# Mutating a minibinder against RecR

The target is recombination protein RecR from Mycoplasmopsis pullorum.

Target sequence: MDRLEIIEEAIDTVRKIDGVSKKQAERIVDWFLKTDSKDSAKVITMLKKMITDISHCEICGYFTQQTLCQICLDPDRENQLMIIENHNNLEKFENNRFFKGKYFIFPYSLDQEFVSNEEIEQKINKLVEYAKDFDEVILAISPTLAGEITMEILKRVFIKNEINCSQLAIGLPIGSSVDYMDHITLKQALKNRTN

Starting binder: MSDREFAKLIRLAEKLLDFAEKFGIDPEDLLKAFLRKALKRGHLNDRLAYKIFTRMRRRFGFEMSLDEFEEFLEEVKRQ

In silico complex, binder last:
């Protein structure tokens, strides 16, 4: 069965979205083809507006429409800094409200080829300067081999700069990701964190 | 292990030690931490650990001798 080339291109484009199978992409494209163009255009318009209007917080890297995110601007936050890998990690802790400090998103794995060492170094330097203002820094990086190596670098940099540091107590299989942990497990890992 | 997997571990070790230089951290200490984790996870055996140590020692000029490295490997086996 031959489809119009533009439809195939749309399916191929949607398939590039992480976690979207070919079958799911076909369903999404089919929805756009069947749905009144006025209604389907609202989806496109809102997604485009989101991409255009949202930026990364200049301190922690979370989403904001301003220079800084609402968490970094919150005067009621406790003086603890949690180092996380992505916005999903942040949202898991925030949605359950069991961590009351601030966050810093460190989205790098040392085994990533497309990220320069200079970019990582600059991010580490920024993190160290920010972390000096906190009573404790908590490493919430996934305990993969690359993640463990990243945490070893950060711990030694923090020691050299007299920054108090701990890491989550994760008794999980090798290669586990914070992204897939339930909130009860994450709360326990935070409560039992170790130096 | 495959040549591709070993090459990844070499690149990780090189990145680790480049960061040690940039941040004034003891590169031997970081390499030992890396090798301990990789050995415990089964990513390396002693032979491959020697290859990484020798390559990094040459590139970064470690004080640690091969005899001292052998003692380190024995320590990792114990715990």
């Amino acid at each position: 069965m031959d489809r119009l080339e533009i439809i195939e291109e749309a399916i191929d484009t949607v398939r590039k979205i992480d976690g979207v199978s070919k079958k799911q992409a076909e369903r999404i494209v089919d929805w756009f083809l069947k749905t009144d163009s006025k209604d389907s255009a609202k989806v496109i318009t809102m997604l485009k507006k989101m991409i255009t209007d949202i930026s990364h917080c200049e301190i922690c890297g979370y989403f904001t429409q301003q220079t800084l995110c609402q968490i970094c601007l919150d005067p009621d936050r406790e003086n603890q800094l949690m180092i996380i890998e992505n916005h999903n990690n942040l949202e898991k802790f925030e949605n359950n409200r069991f961590f009351k400090g601030k966050y810093f998103i460190f989205p790098y794995s040392l085994d990533q080829e497309f990220v320069s060492n200079e970019e990582i170094e600059q991010k580490i330097n920024k993190l160290v300067e920010y972390a000096k203002d906190f009573d404790e820094v908590i490493l919430a990086i996934s305990p993969t081999l690359a993640g463990e190596i990243t945490m070893e670098i950060l711990k030694r940099v923090f020691i050299k700069n007299e920054i108090n540091c701990s890491q989550l107590a994760i008794g999980l299989p090798i290669g586990s990701s914070v992204d897939y942990m339930d909130h009860i497990t994450l709360k326990q890992a935070l409560k039992n964190r170790t130096n | 292990m495959s040549d591709r997997e070993f090459a990844k571990l070499i690149r990780l070790a090189e990145k680790l030690l480049d960061f040690a230089e940039k941040f004034g951290i003891d590169p031997e200490d970081l390499l030992k931490a890396f090798l301990r984790k990789a050995l415990k996870r089964g990513h390396l055996n002693d032979r491959l650990a020697y290859k990484i140590f020798t390559r990094m020692r040459r590139r970064f000029g470690f004080e640690m001798s091969l005899d001292e490295f052998e003692e380190f490997l024995e320590e990792v086996k114990r715990q």

All structures and binding outcomes here come from computation, and none has been measured.

## Both binding helices

The first mutant changes binder Lys22 to Arg, Phe23 to Gln, Leu30 to Met and Arg41 to Ser. In the starting design, the initial reference, Lys22 touches target Glu121, Phe23 covers target Glu121, Ile124 and Val157, and Leu30 meets target Glu152 and Arg156. Arg41 reaches target Pro143, Leu145, Glu148 and Ile174.

The set is expected to reduce affinity and is dropped. Arg22 and Gln23 bond to target Glu121, but Gln23 leaves the hydrophobic patch, and Ser41 retains only target Ile174. The losses probably outweigh the new polar bonds.

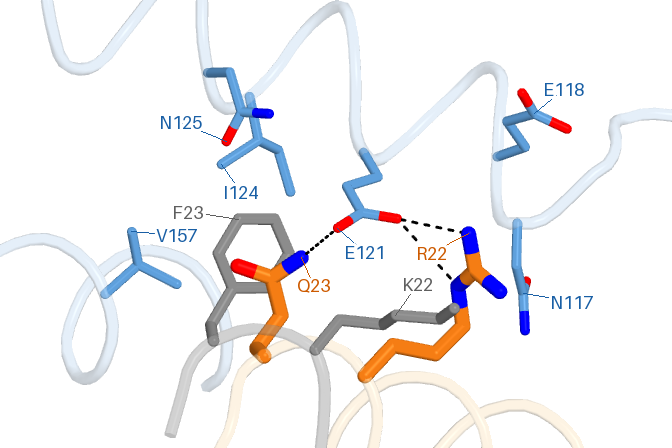
Phe23 to Gln and Lys22 to Arg near target Glu121 and Ile124, with old side chains gray, new ones orange and target residues blue. The close-ups each come from a single predicted structure, whose polar contacts are dashed; the discussion ignores those that don't recur across predictions.

Next, binder Arg11 goes to Thr, Phe19 to Lys, Leu30 to His and Arg41 to Leu. Arg11 pairs with target Glu113, while Phe19 sits among target Leu110, Asn117, Ile120, Glu121 and Ile153. Affinity is expected to fall sharply. No reliable complex emerges, so the cost of a charge at largely hydrophobic position 19 is only a suspicion.

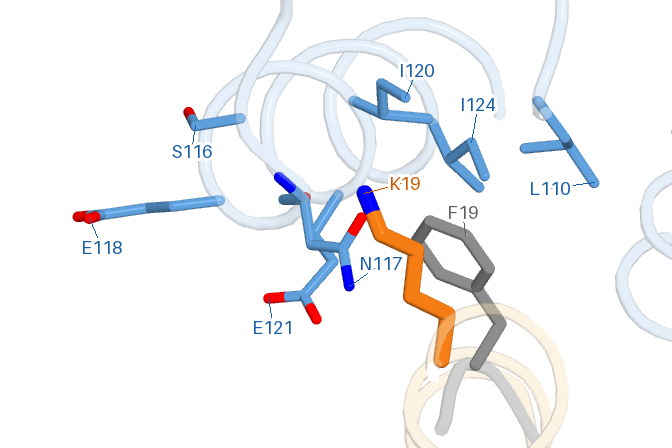
Phe19 to Lys, overlaid on the reference pose, near target Leu110 and Ile120.

Another mutant takes binder Leu9 to Phe, Leu16 to Gln, Phe19 to Arg and Arg41 to Tyr. Leu9 grazes target Leu145, and Leu16 rests on target Ile149 and Ile153. This is expected to reduce affinity greatly. The binder shifts, Arg19 hydrogen-bonds to target Asn117, and Tyr41 finds no lasting partner. Two polar replacements may disrupt the first helix's hydrophobic face.

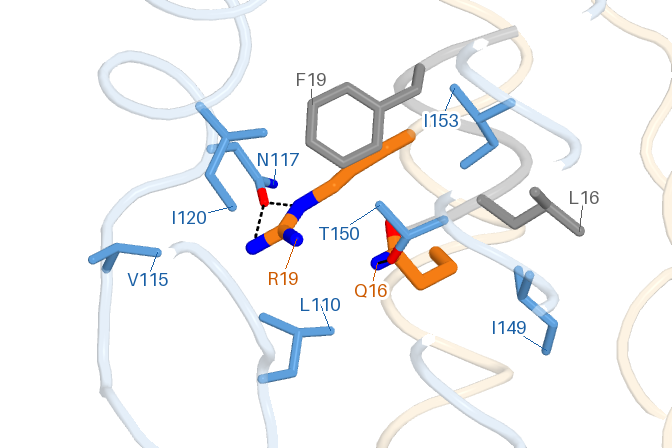
Phe19 to Arg and Leu16 to Gln near target Asn117, Ile120 and Ile149.

## The acidic patch

Binder Lys37, which forms salt bridges from the second helix to target Glu148 and Glu152, changes to His. The mutation is expected to enhance affinity, and this mutant becomes the reference. His37 lies against both target glutamates, hydrogen-bonds to Glu152 and also reaches Ile149. A compact ring may fit this partly nonpolar surface better than a flexible charged chain.

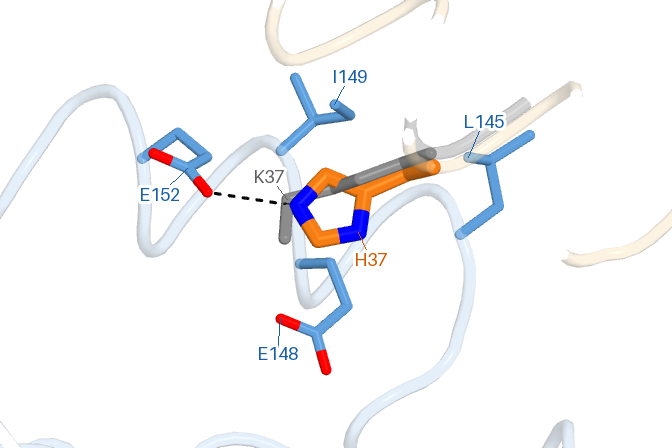
Lys37 to His beside target Glu148, Ile149 and Glu152.

## The first helix's hydrophobic face

Binder Phe23 to Leu removes the ring lying on target Glu121, Ile124 and Val157. Predicted affinity is essentially unchanged, and the reference stays. Leu23 still covers target Ile124 and Val157, suggesting that a nonaromatic hydrophobe suffices.

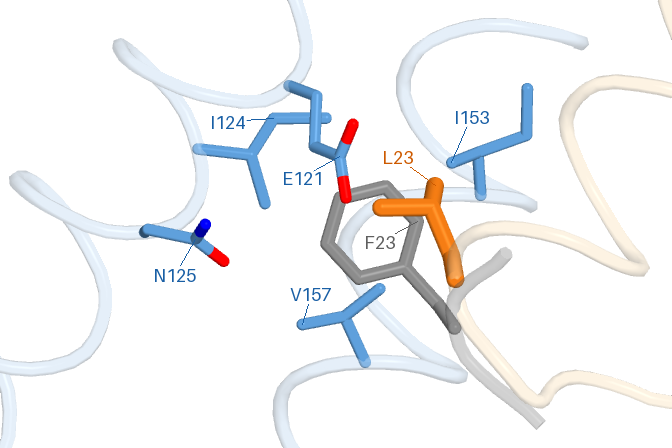
Phe23 to Leu beside target Ile124 and Val157.

Binder Leu12 to Met, Phe19 to Ile, Lys22 to Arg and Tyr50 to Glu come together. Leu12 touches target Leu110 and Leu145, while Tyr50, on the third helix, has no persistent target partner. Little change in affinity is expected, and none is kept. Met12 reaches target Asp111 and Ala146, Arg22 pairs with target Glu121, and Ile19 covers less than the ring did. Gains and losses may cancel.

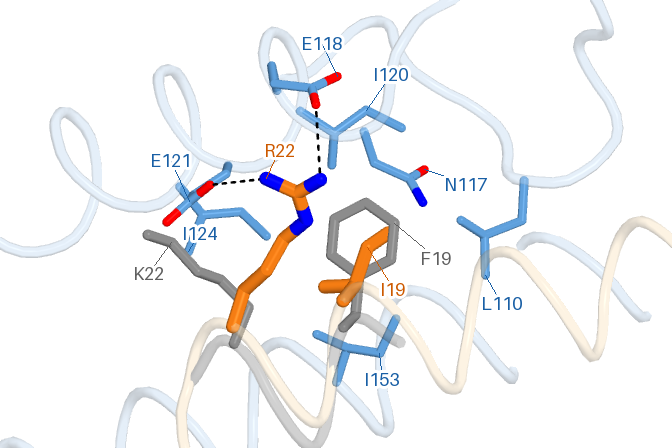
Phe19 to Ile and Lys22 to Arg near target Asn117, Ile120 and Glu121.

Binder Leu12 to Met and Phe19 to Ile return, now with Leu16 to Ser and Arg57 to Lys. Leu16 lies on target Ile149 and Ile153, whereas Arg57 makes no stable target contact. The combination is expected to enhance affinity, and all four mutations join His37 in the reference.

Met12 spans target Leu110, Asp111, Leu145 and Ala146, and Ile19 meets target Asn117, Ile120 and Glu121. Ser16 only skims the surface, while binder Lys15 gains a hydrogen bond to target Asn117. Smaller side chains might let the helix settle differently, but the contacts do not clearly explain the gain, and no mutation is isolated.

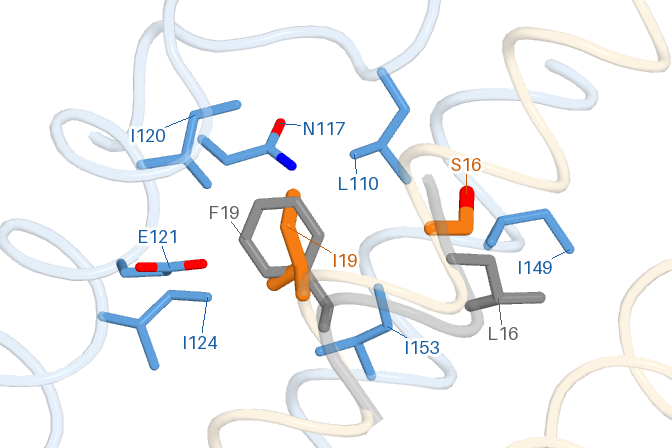
Phe19 to Ile and Leu16 to Ser near target Ile120, Ile149 and Ile153.

## The connecting loop and its flanking helices

This mutant changes binder Lys22 to Glu, Ile25 to Leu, Phe34 to His and His37 to Tyr. Loop residue Ile25 touches target Ile153 and Arg156, and both Phe34 and His37 touch target Ile149. Affinity is expected to stay level, so the reference holds. Tyr37 hydrogen-bonds to the target Pro143 backbone as binder Arg41 loses that bond, possibly an even trade. Glu22 sits near the like charge of target Glu121, with no evident net cost.

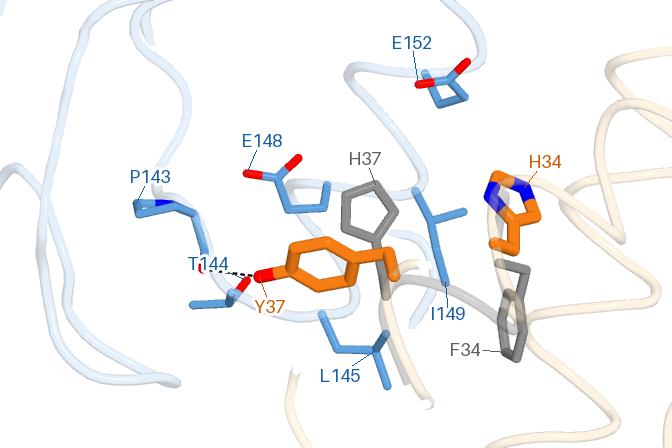
His37 to Tyr and Phe34 to His near target Pro143, Glu148 and Ile149.

Binder Phe23 to Leu recurs in the current reference, where the ring also reaches target Asn125. No appreciable change in affinity is predicted, and Phe23 stays. Leu23 again retains target Ile124 and Val157, which seem to be the contacts that matter here.

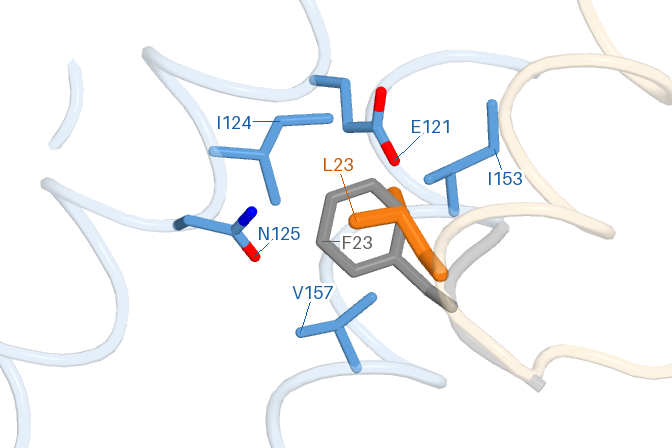
Phe23 to Leu near target Ile124, Asn125 and Val157.

Binder Ile19 to Lys alone replaces the side chain resting on target Asn117, Ile120 and Glu121. It is expected to reduce affinity severely. Lys19 merely brushes target Gln112 and Asn117, the binder moves, and its Arg11 loses the salt bridge to target Glu113. The site probably cannot compensate for stripping water from a charged group.

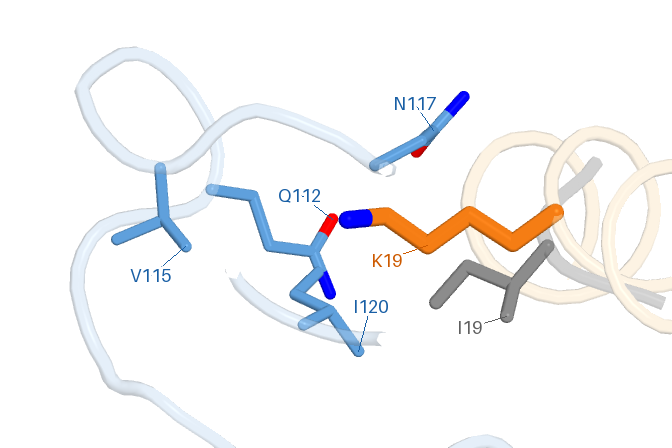
Ile19 to Lys near target Asn117 and Ile120, with the reference overlaid on the new pose.

Binder Lys8 goes to Leu, Ile25 to Gln, Leu30 to Phe and His43 to Met. Lys8 has no regular target partner, Ile25 and Leu30 share target Ile153, and His43 touches target Leu145. Expected affinity is about the same, and the set is left behind. Phe30 extends to target Ile149 and Arg156, Gln25 bonds to the target Ile153 backbone, and Met43 keeps the old contact. These positions appear to allow some variety.

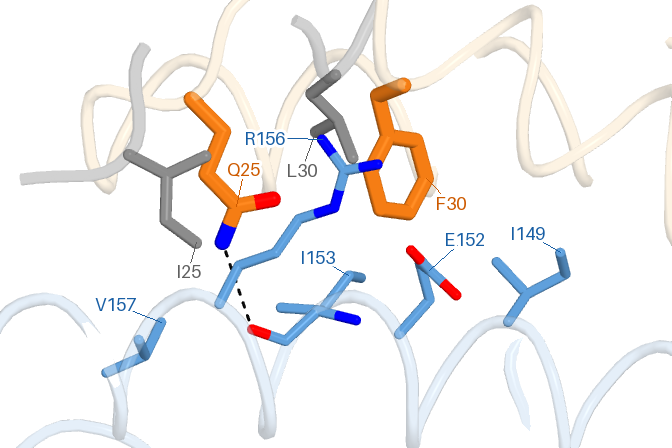
Leu30 to Phe and Ile25 to Gln near target Ile149, Ile153 and Arg156.

The next set is binder Phe23 to Trp, Ile25 to Lys, Asp29 to Glu and Ala38 to Ser. Ile25 leans on target Arg156, Asp29 forms a salt bridge with it, and Ala38 touches target Leu145. A large reduction in affinity is expected. The binder cannot be placed with confidence, so there are no contacts to interpret. Crowding by Trp23, or repulsion between Lys25 and target Arg156, could contribute.

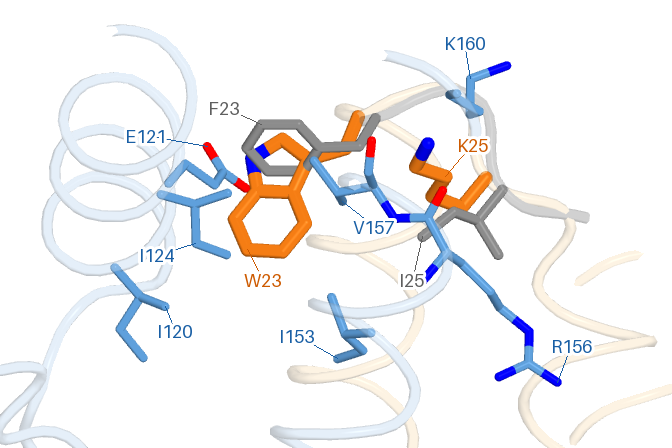
Phe23 to Trp and Ile25 to Lys, overlaid on the reference pose, near target Ile124 and Arg156.

Binder Ile19, seated against target Ile120 and its neighbors, now changes to Arg alone. This is expected to reduce affinity steeply. Arg19 hydrogen-bonds to target Asn117 and the backbones of target Leu110, Gln112 and Val115, but the binder is displaced and loses its Arg11 salt bridge. As with lysine, the charge seems incompatible with the original seating, despite the added bonds.

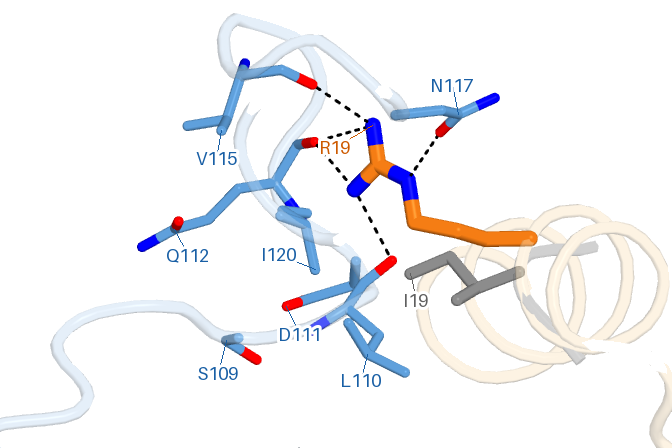
Ile19 to Arg near target Leu110, Gln112 and Val115, with the reference overlaid on the new pose.

Binder Asp18 to Phe, Phe23 to Leu, Leu30 to Tyr and Phe34 to Tyr span both helices. Asp18 grazes target Asn117 and Glu121, Leu30 meets target Glu152 and Ile153, and Phe34 covers target Ile149. Predicted affinity drops markedly. Both tyrosines contact target Ile149, while binder His37 loses target Glu148 and Ile149, and binder Asp29 loses its salt bridge. Since Leu23 alone is neutral, the tyrosines may be disturbing their neighbors.

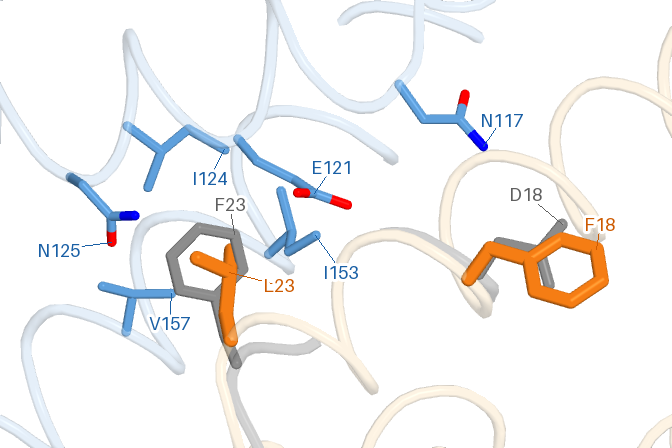
Phe23 to Leu and Asp18 to Phe near target Asn117, Glu121 and Ile124.

Another mutant combines binder Ile19 to Gln, Ile25 to Met, His37 to Asn and Arg41 to Ile. Ile19 engages target Ile120, while His37 and Arg41 both engage target Glu148. The set is expected to reduce affinity greatly. In a shifted pose, Gln19 retains only target Ile120 and Met25 preserves the loop's contacts, but Asn37 and Ile41 disengage. Weakening both helices' hold at once is a plausible cause.

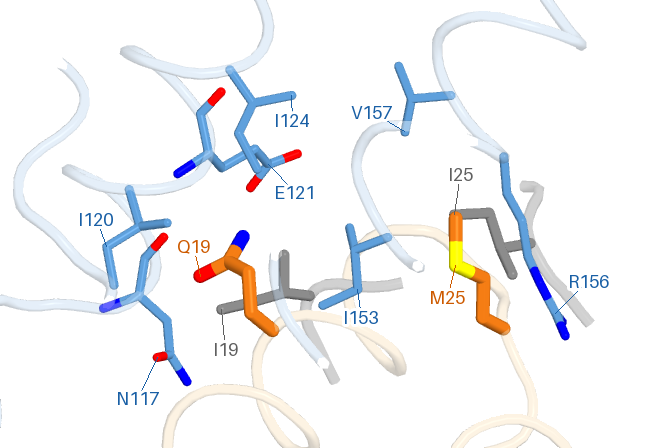
Ile19 to Gln and Ile25 to Met near target Ile120, Ile153 and Arg156.

## Along the second helix

Binder Ala33 to Trp enlarges a small side chain facing target Glu152. Affinity is expected to hold steady, and Ala33 remains. Trp33 spreads over target Glu148, Ile149 and Glu152, while binder His37 loses the latter two. One ring apparently takes over surface from the other.

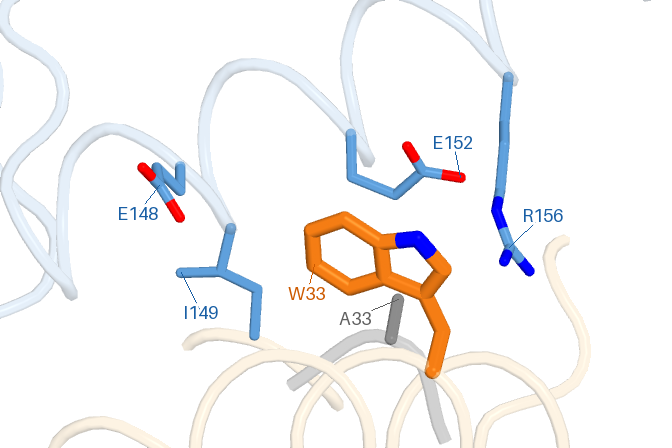
Ala33 to Trp beside target Glu148, Ile149 and Glu152.

Binder Arg41 changes to Gln. The arginine bonds to the target Pro143 backbone, touches target Leu145 and forms a salt bridge with target Glu148. The predicted effect on affinity is negligible, so Arg41 stays. Gln41 bonds to the backbones of target Pro143 and Leu145 and touches target Ile184, suggesting that these contacts can stand in for the salt bridge.

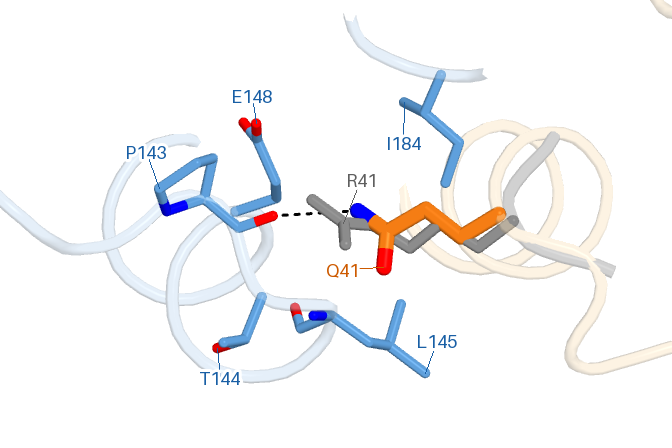
Arg41 to Gln near target Pro143, Leu145 and Ile184, with the reference overlaid on the new pose.

## The backbone around the loop

Binder Ser16 goes to Pro, Lys22 to Glu, Gly24 to Pro and Leu30 to Ala. Ser16 skims target Leu110, Ile149 and Ile153, Gly24 grazes target Lys160, and Leu30 rests on target Glu152 and Ile153. These mutations are expected to reduce affinity sharply, and no dependable pose results. Proline within the helix or in place of the loop's flexible glycine could distort the fold, though neither is tested alone.

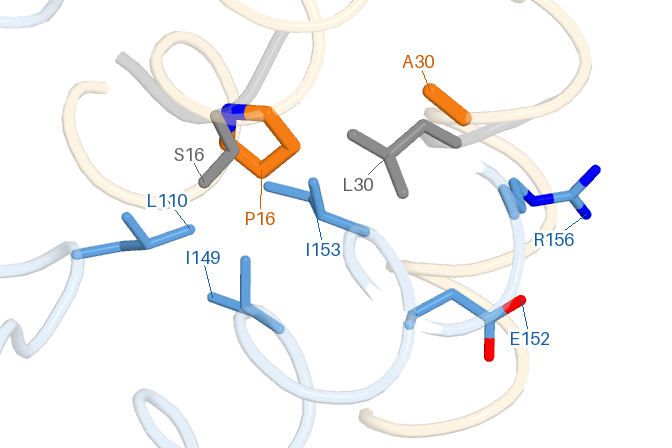
Ser16 to Pro and Leu30 to Ala near target Ile149, Glu152 and Ile153.

## The whole interface

The best design overall carries Leu12 to Met, Leu16 to Ser, Phe19 to Ile, Lys37 to His and Arg57 to Lys. Together these are expected to enhance affinity over the start, and the interface is confidently predicted.

Final binder: MSDREFAKLIRMAEKSLDIAEKFGIDPEDLLKAFLRHALKRGHLNDRLAYKIFTRMKRRFGFEMSLDEFEEFLEEVKRQ

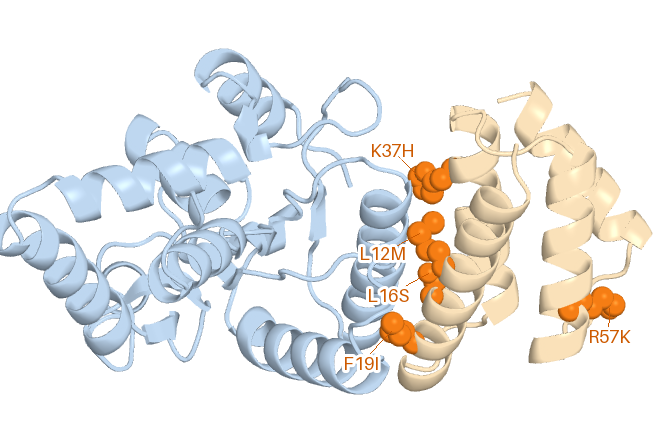
The final complex, with the target pale blue, the binder pale orange and mutated side chains as orange spheres.

On the binder's first helix, the predictions favor a hydrophobic Ile or Phe at position 19 against target Ile120, and Phe or Leu at 23 against target Ile124 and Val157. Binder Met12 and a small Ser16 are favored as part of a combination. Around these contacts, binder Arg11, Lys15 and Asp29 supply polar bonds to target Glu113, Asn117 and Arg156, respectively.

On the second helix, the predictions prefer His to Lys at binder position 37, where it combines packing with a hydrogen bond. The best design keeps hydrophobic residues at 30 and 34, over target Ile153 and Ile149. Position 41 accepts Arg or Gln, both able to bond to the target backbone.

The clearest thing to avoid is a positive charge at binder position 19. Prolines at 16 and 24, paired tyrosines at 30 and 34, and a polar residue at 23 also look unfavorable, though only from combined mutations. Added bulk brings no predicted gain when it simply takes over a neighbor's contacts.